# Substitutions in a nanobody against a Nitrospiraceae surface-adhesin protein E-like domain

The starting nanobody covered a face of β-strands, and the loops beside it, on a surface-adhesin protein E-like domain-containing protein from Nitrospiraceae. That surface mixed hydrophobic side chains with polar and positively charged ones. Every structure and binding outcome described here was computed, and none was measured.

Target sequence: MTDRWNYMTRALLITLLMLNSGPAYAEWMSLGSSESGTTVYADPATMRHEGDLVKMLVLFDFKSKQTKADISYLSAQAQMEYDCAEQRYEGHAVLYFSGNMGNGPLLDRSSGKGRWLRISPGSLDHDLWKLACGKK

Starting nanobody: QVKLQESGGGLVQPGESLTLSCAVSVRISRFNAVGWYRQAPGKQREMVASINSNGDPYYLDSVKGRFTVSRDNTKNTVKLQMNSLKPEDTAIYYCNAVRITSDGIEDYWGQGTQVTVSS

Predicted structure:
């Protein structure tokens, strides 16, 4: 009956170390790849709810260079918004990076509303919507 | 308010080294990219080195092998180790941090620190 205090101290220490040693980098959760080889990631820790709307940060990582105006980029990080009532989504702020996984020069910054797009059943956009809206 | 404070600039001879440091007033792990830009007189600002949210570094070709960027997420600092300095490296060096929040893009710059390499 001598080490109950030491056991509780060890448990507290382990818990405190876990809380104090949070991840050094972003925690990207892979949602899979499209047929074009685009891999999509979400950061659920960025998720924010306002009524039926949910905002979440998403990373698009491309196998081949993409073109926007005069820039070529390999990844984009976007604040996405999902409508849980209407099964639609829209992109907001976007950062365009020359390299994969948000690496290399930040080539462009785009702010403003896109337009709402319908979610196709079985798509990666549908999987992101399910994640954001807590659906099966 | 997010604040970026650079230090470590100065006047050096060719072949010498400098370490730049950038103190950030908030957690740098929450930024999509942090890094260093430079601007020489009469030239456009250019990215020198960056670290993405995964911790992957990127370097301008002309500094690869001479410069090393690093970050310390516990001290919220970004450092640029500059070795084998050349007169062409003479510029004002700026710390930059960019992130997306629910309110949009936040893009922060330090005031800059001068690096001068004698010719």
């Amino acid at each position: 009956m001598t080490d109950r205090w030491n056991y509780m101290t060890r448990a507290l220490l382990i818990t405190l170390l876990m809380l104090n040693s949070g991840p050094a980098y972003a925690e990207w959760m892979s949602l899979g790849s499209s047929e074009s080889g685009t891999t999509v990631y979400a950061d659920p820790a960025t998720m924010r709810h306002e009524g039926d709307l949910v905002k979440m940060l998403v990373l698009f990582d491309f196998k081949s260079k993409q073109t926007k105006a005069d820039i070529s980029y390999l990844s984009a990080q976007a604040q996405m918004e999902y409508d849980c009532a209407e099964q639609r989504y829209e992109g907001h702020a976007v950062l365009y990076f020359s390299g994969n996984m948000g690496n290399g020069p930040l080539l462009d910054r785009s702010s403003g509303k896109g337009r709402w797009l319908r979610i196709s059943p079985g798509s990666l956009d549908h999987d992101l919507w399910k994640l954001a809206c807590g659906k099966k | 308010q997010v604040k970026l404070q650079e230090s470590g600039g100065g006047l050096v001879q060719p072949g010498e080294s400098l370490t730049l440091s950038c103190a950030v007033s908030v957690r740098i792990s929450r930024f999509n990219a942090v890094g260093w830009y430079r601007q020489a007189p009469g030239k456009q600002r250019e990215m020198v080195a960056s670290i993405n949210s995964n911790g992957d570094p990127y370097y301008l070709d002309s500094v690869k092998g001479r410069f090393t960027v690093s970050r310390d997420n516990t001290k919220n600092t970004v450092k640029l180790q500059m070795n084998s300095l050349k007169p062409e490296d003479t510029a004002i060096y700026y710390c930059n941090a960019v992130r997306i929040t629910s309110d949009g893009i936040e893009d922060y710059w330090g005031q800059g620190t001068q690096v001068t390499v004698s010719s």

Numbering is sequential along each chain and follows no antibody scheme. Each round applied substitutions to the incumbent, the best design up to that point, and was judged against it.

## Round 1: S to P at position 102

With proline at this CDR3 position, the nanobody was predicted to bind better. The serine's backbone had hydrogen-bonded to target K55. In a shifted pose, the proline lay against target T46, R48 and L57, and its backbone bonded to Q79. The ring may have filled this patch while stiffening the loop, though contacts also changed elsewhere. This design became the incumbent.

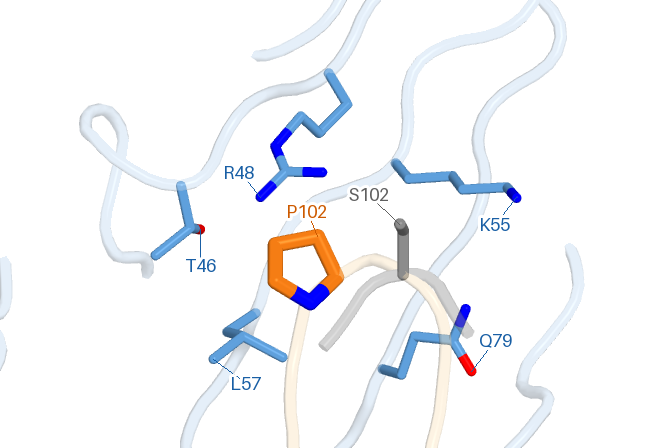
S to P at position 102 near target T46, R48, K55, L57 and Q79, with the old side chain gray, the new one orange and target residues blue. Only one of the repeated predictions is pictured each time, with dashes for its possible hydrogen bonds; the text counts only contacts that most of the models share.

## Round 2: P to A at position 57

Alanine at this CDR2 position gave a better predicted binder and was carried forward. Both residues only grazed target P105, and binder N54 lost a hydrogen bond to target N103, so the contacts did not explain the gain.

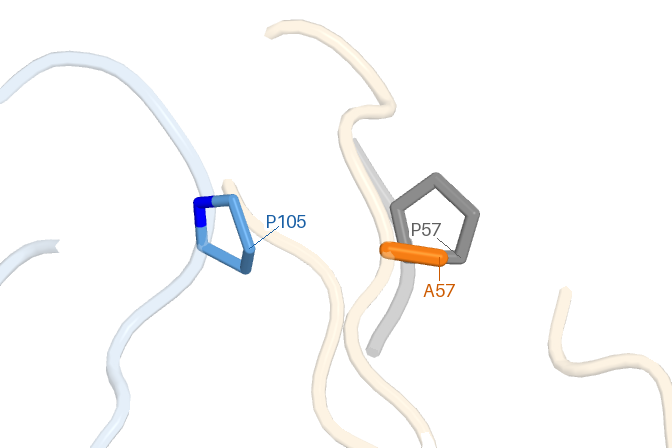
P to A at position 57, beside target P105.

## Round 3: N to H at position 32

Histidine at this CDR1 position was expected to make a weaker binder. The asparagine had rested on target L95 and F97, whereas the histidine reached only L95. The lost aromatic contact may have been the cost in this background, and the incumbent stood.

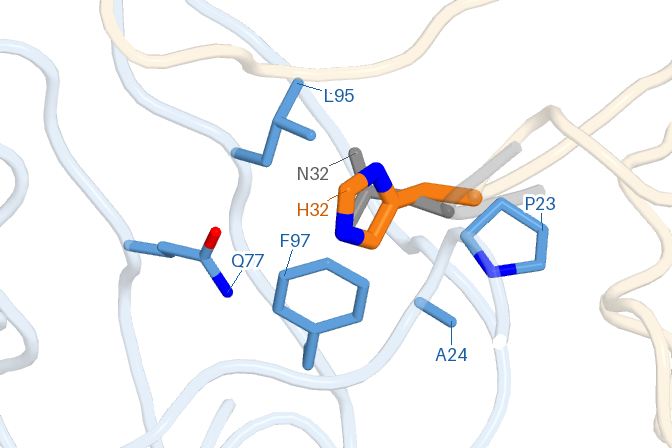
N to H at position 32, with target P23, A24, Q77, L95 and F97.

## Round 4: D to N at position 107

The asparagine variant was predicted to bind far worse and was dropped. Binder D107, in CDR3, had formed a salt bridge with target R109, and after the substitution no reliable complex emerged. Asparagine has nearly the shape of aspartate, which pointed to the lost charge.

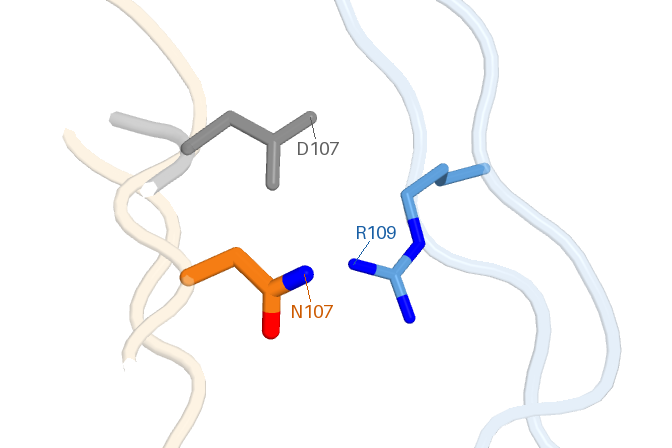
D to N at position 107, with target R109.

## Round 5: N to H at position 32, I to L at 100, D to E at 103

Together these substitutions gave a better predicted binder, the new incumbent. Binder H32 now touched both target L95 and F97 and hydrogen-bonded to Q77. In CDR3, L100 kept the isoleucine's contacts with target Q77, A78 and L95, gave up Q79, A93 and V94, and reached L57. Binder E103 preserved the salt bridge to target R48, and binder I105 gained target S111.

No single substitution could be credited. Histidine alone had been unfavorable, so its fit may have depended on the accompanying changes.

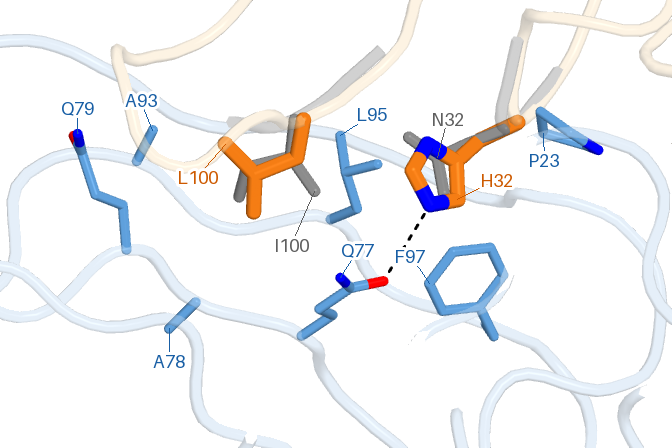
I to L at position 100 and N to H at position 32, with target Q77, A78, Q79, A93, L95 and F97.

## Round 6: D to W at position 107

Tryptophan here was expected to yield a much weaker binder and was not kept. No dependable pose was found. A bulky, neutral ring cannot replace the salt bridge to target R109, and it may also have crowded the site.

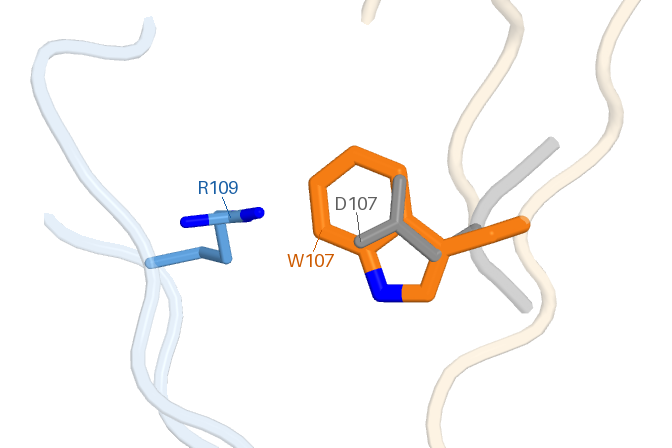
D to W at position 107, with target R109.

## Round 7: T to R at position 101

Arginine at this CDR3 position left predicted binding about the same. Like threonine, it only brushed target L57 and Q79, and its charge found no partner. Binder E103 gained a backbone hydrogen bond to target Q79, while binder I105 left target S111. The incumbent stayed.

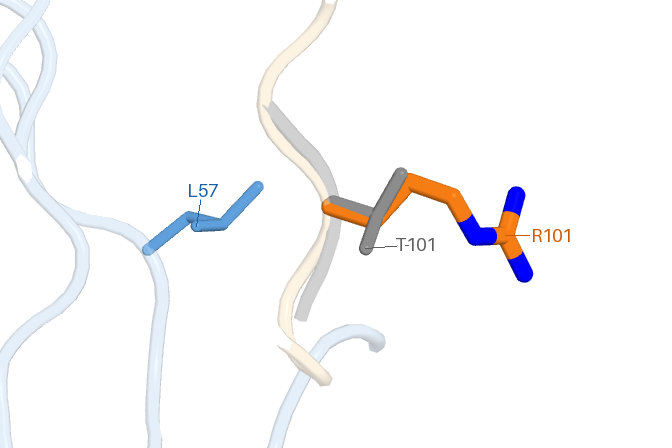
T to R at position 101, near target L57.

## Round 8: S to K at position 29

The lysine variant was predicted to bind about as well as the incumbent and did not replace it. The CDR1 serine had scarcely met target P23, and the lysine made no lasting contact, suggesting that little was at stake here.

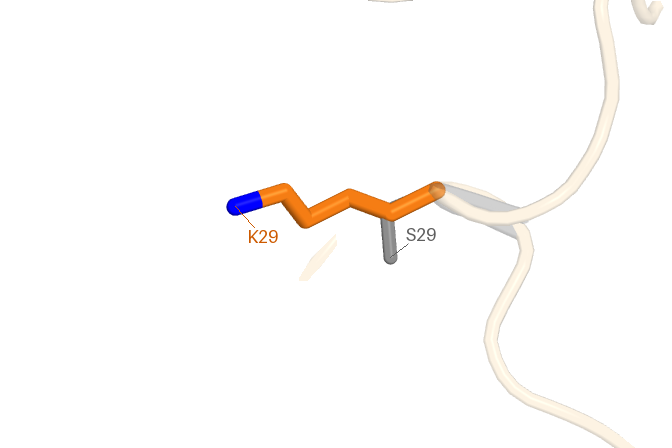
S to K at position 29, with no target residue close enough to draw.

## Round 9: G to L at position 104

Leucine at this CDR3 position made a poorer predicted binder and was discarded. The glycine had been at the fringe of target Q79. The backbones of binder L104 and T101 now both hydrogen-bonded to that residue, but binder I105 lost target S111. Glycine may have allowed a loop shape that the added bonds could not make up for.

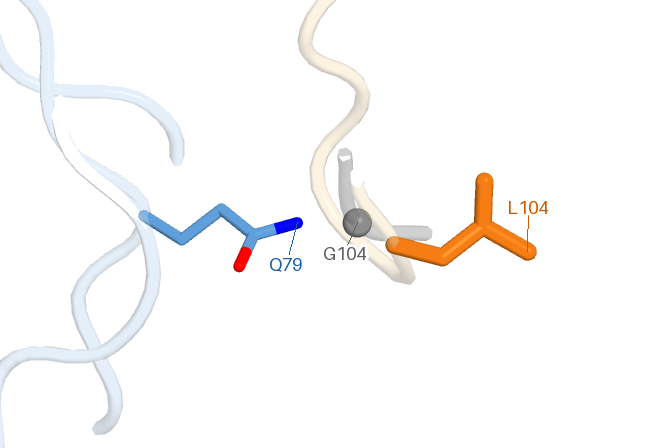
G to L at position 104, with target Q79.

## Round 10: S to A at position 53

With alanine at this CDR2 position, expected binding was essentially unchanged, and the incumbent remained. Neither residue held a consistent contact with the target, so the hydroxyl appeared dispensable.

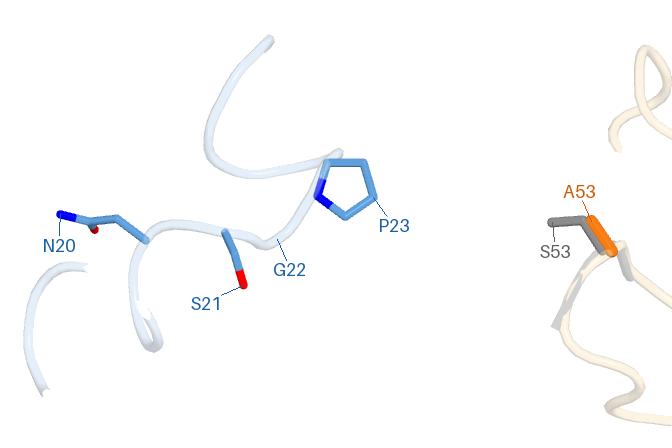
S to A at position 53, near target N20, S21, G22 and P23.

## Round 11: R to H at position 30, F to S at 31, D to V at 107

This combination was predicted to bind far worse and was set aside. Binder R30 and F31 had only skimmed target P23. In a shifted pose, H30 nestled against target A26, E27, W28 and D43, hydrogen-bonding to D43 and the A26 backbone, while S31 grazed target L57 and Q77. However, V107 could not form the salt bridge to target R109, and binder H32 lost target Q77, L95 and F97. The missing charge was a plausible cause, though it was not isolated here.

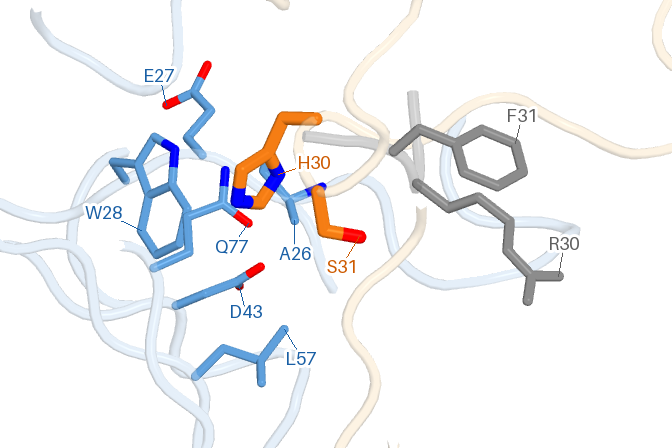
R to H at position 30 and F to S at position 31, with the old binder laid onto the new pose, near target A26, E27, W28, D43, L57 and Q77.

## Round 12: L to P at position 100

The proline variant was a far poorer predicted binder and was rejected. Leucine had spanned target L57, Q77, A78 and L95, but proline retained only Q77. Binder V98 and I105 picked up target L95, while binder H32 lost both L95 and its bond to Q77. The short ring probably left this hydrophobic patch underfilled and may have distorted the backbone.

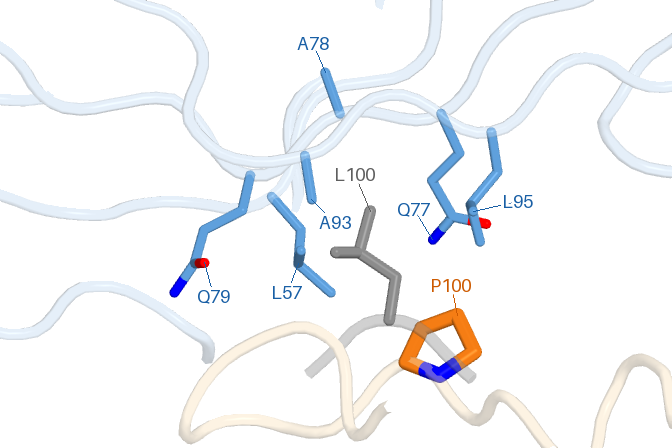
L to P at position 100, with target L57, Q77, A78, Q79, A93 and L95.

## Round 13: S to F at position 53, P to L at 102, G to L at 104

These substitutions were expected to produce a much weaker binder and were not retained. Binder F53 made only glancing contact with target M101 and G102. L102 kept target T46, R48 and L57 and added K55 and M56, but lacked the proline's backbone bond to Q79. Binder L104 again bonded to Q79 through its backbone. That substitution had been unfavorable alone, and losing the rigid proline may have added to the cost.

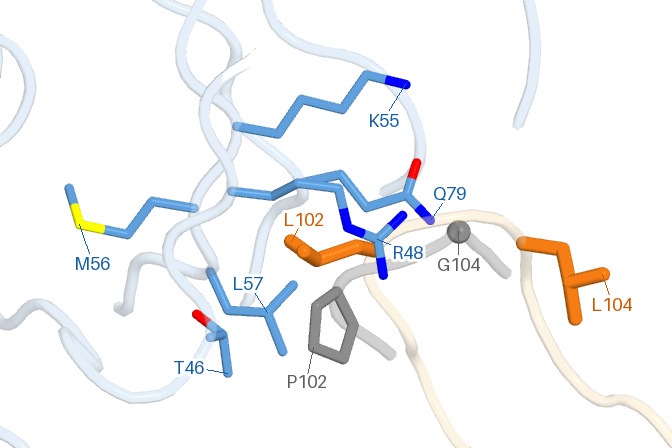
P to L at position 102 and G to L at position 104, with target T46, R48, K55, M56, L57 and Q79.

## Round 14: D to N at position 107

Tried on the newer incumbent, asparagine was again predicted to bind far worse and was dropped. This time it hydrogen-bonded to target R109 in place of the salt bridge. Binder M47 and S50 also lost target L107 and L106, respectively. A neutral hydrogen bond apparently could not stand in for the charge pair.

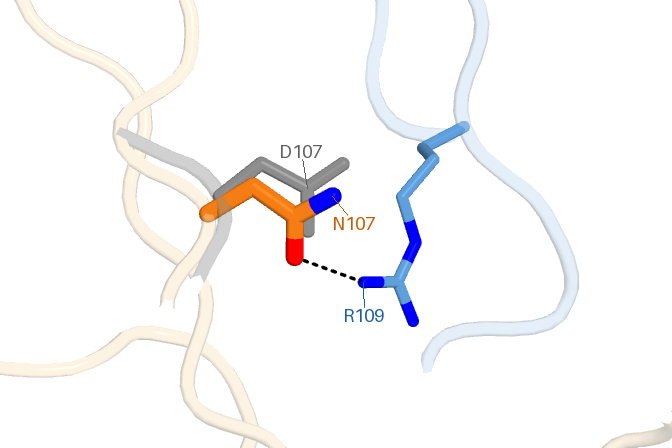
D to N at position 107 in the newer incumbent, with target R109.

## Round 15: N to E at position 52

Glutamate at this CDR2 position gave a poorer predicted binder, leaving the incumbent in place. It kept the asparagine's hydrogen bond to the backbone of target G104, added one to the L106 backbone and touched P105. But binder A33 and S50 lost target L106, and framework M47 lost target L107. The longer, charged side chain may have disturbed its neighbors' fit against this loop.

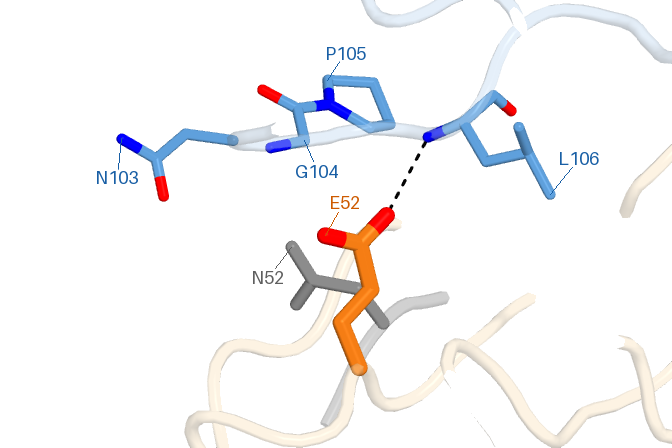
N to E at position 52, with target N103, G104, P105 and L106.

## Round 16: R to N at position 30, S to L at 53, I to E at 105

This variant was expected to be a far weaker binder and was not adopted. Neither N30 nor L53 engaged the target steadily. Binder I105 had lain against target A93 and S111; E105 kept A93 and formed a salt bridge with R109. Meanwhile binder L100 lost target L57, and P102 lost its bond to target Q79. The new charge may have pulled CDR3 out of place, though no substitution was tested separately.

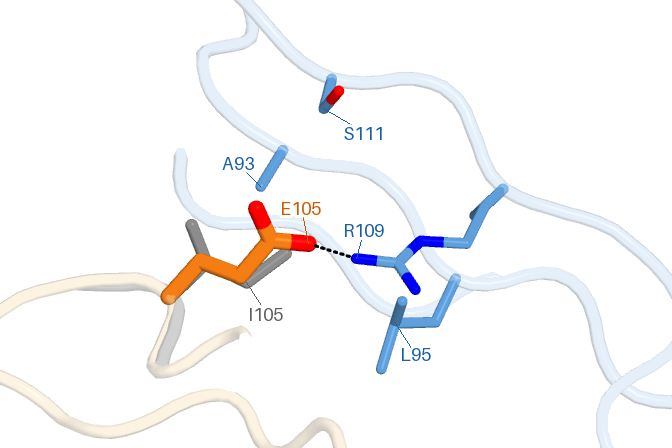
I to E at position 105, with the old binder laid onto the new pose, near target A93, L95, R109 and S111.

## Round 17: S to P at position 50, N to A at 96, G to Y at 104

The combined variant was predicted to bind far worse, with no trustworthy pose, and was discarded. Binder S50 had hydrogen-bonded to the backbone of target L106, and N96 to target R109. Proline and alanine lack the polar side chains for such bonds, and tyrosine put bulk where glycine had only brushed target Q79. Any of these changes could have contributed.

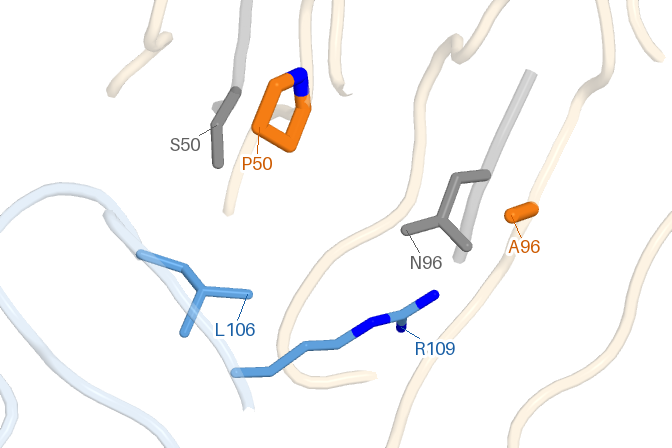
S to P at position 50 and N to A at position 96, with target L106 and R109.

## The final design

The overall best came from round 5 and carried H32, A57, L100, P102 and E103. It was predicted to bind far better than the starting nanobody, and its interface was modelled with confidence.

Final nanobody: QVKLQESGGGLVQPGESLTLSCAVSVRISRFHAVGWYRQAPGKQREMVASINSNGDAYYLDSVKGRFTVSRDNTKNTVKLQMNSLKPEDTAIYYCNAVRLTPEGIEDYWGQGTQVTVSS

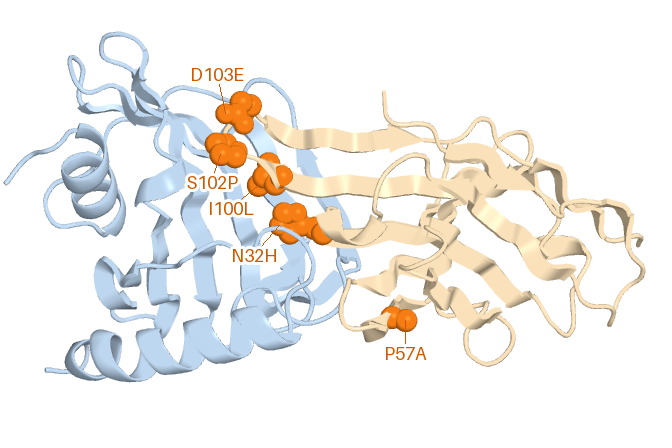
The final complex, with the target pale blue, the binder pale orange and side chains that differ from the start as orange spheres.

## What this target wants from a binder

The predictions most clearly favored a negative charge at binder position 107, facing target R109, which also hydrogen-bonded to binder Y37 and N96. Every variant without that aspartate was a far poorer predicted binder. A second acid, at binder position 103, paired with target R48.

Along CDR3, the predictions favored a branched hydrophobic residue at position 100 over target L57 and L95, proline at 102 against target T46, R48 and L57, and glycine at 104. The best design also kept I105 against target A93 and S111, and placed H32 on target Q77, L95 and F97, although histidine was favored only alongside L100 and E103.

In CDR2, the small polar S50 and N52 held the backbone of the target loop from G104 to L106, and alanine was preferred to proline at position 57. Binder positions 29, 53 and 101 tolerated the single substitutions tried.

The predictions argued against neutralizing binder position 107, and against proline at 100, bulk at 104 and glutamate at 52. New contacts were no guarantee of better predicted binding, particularly when established ones were lost in exchange.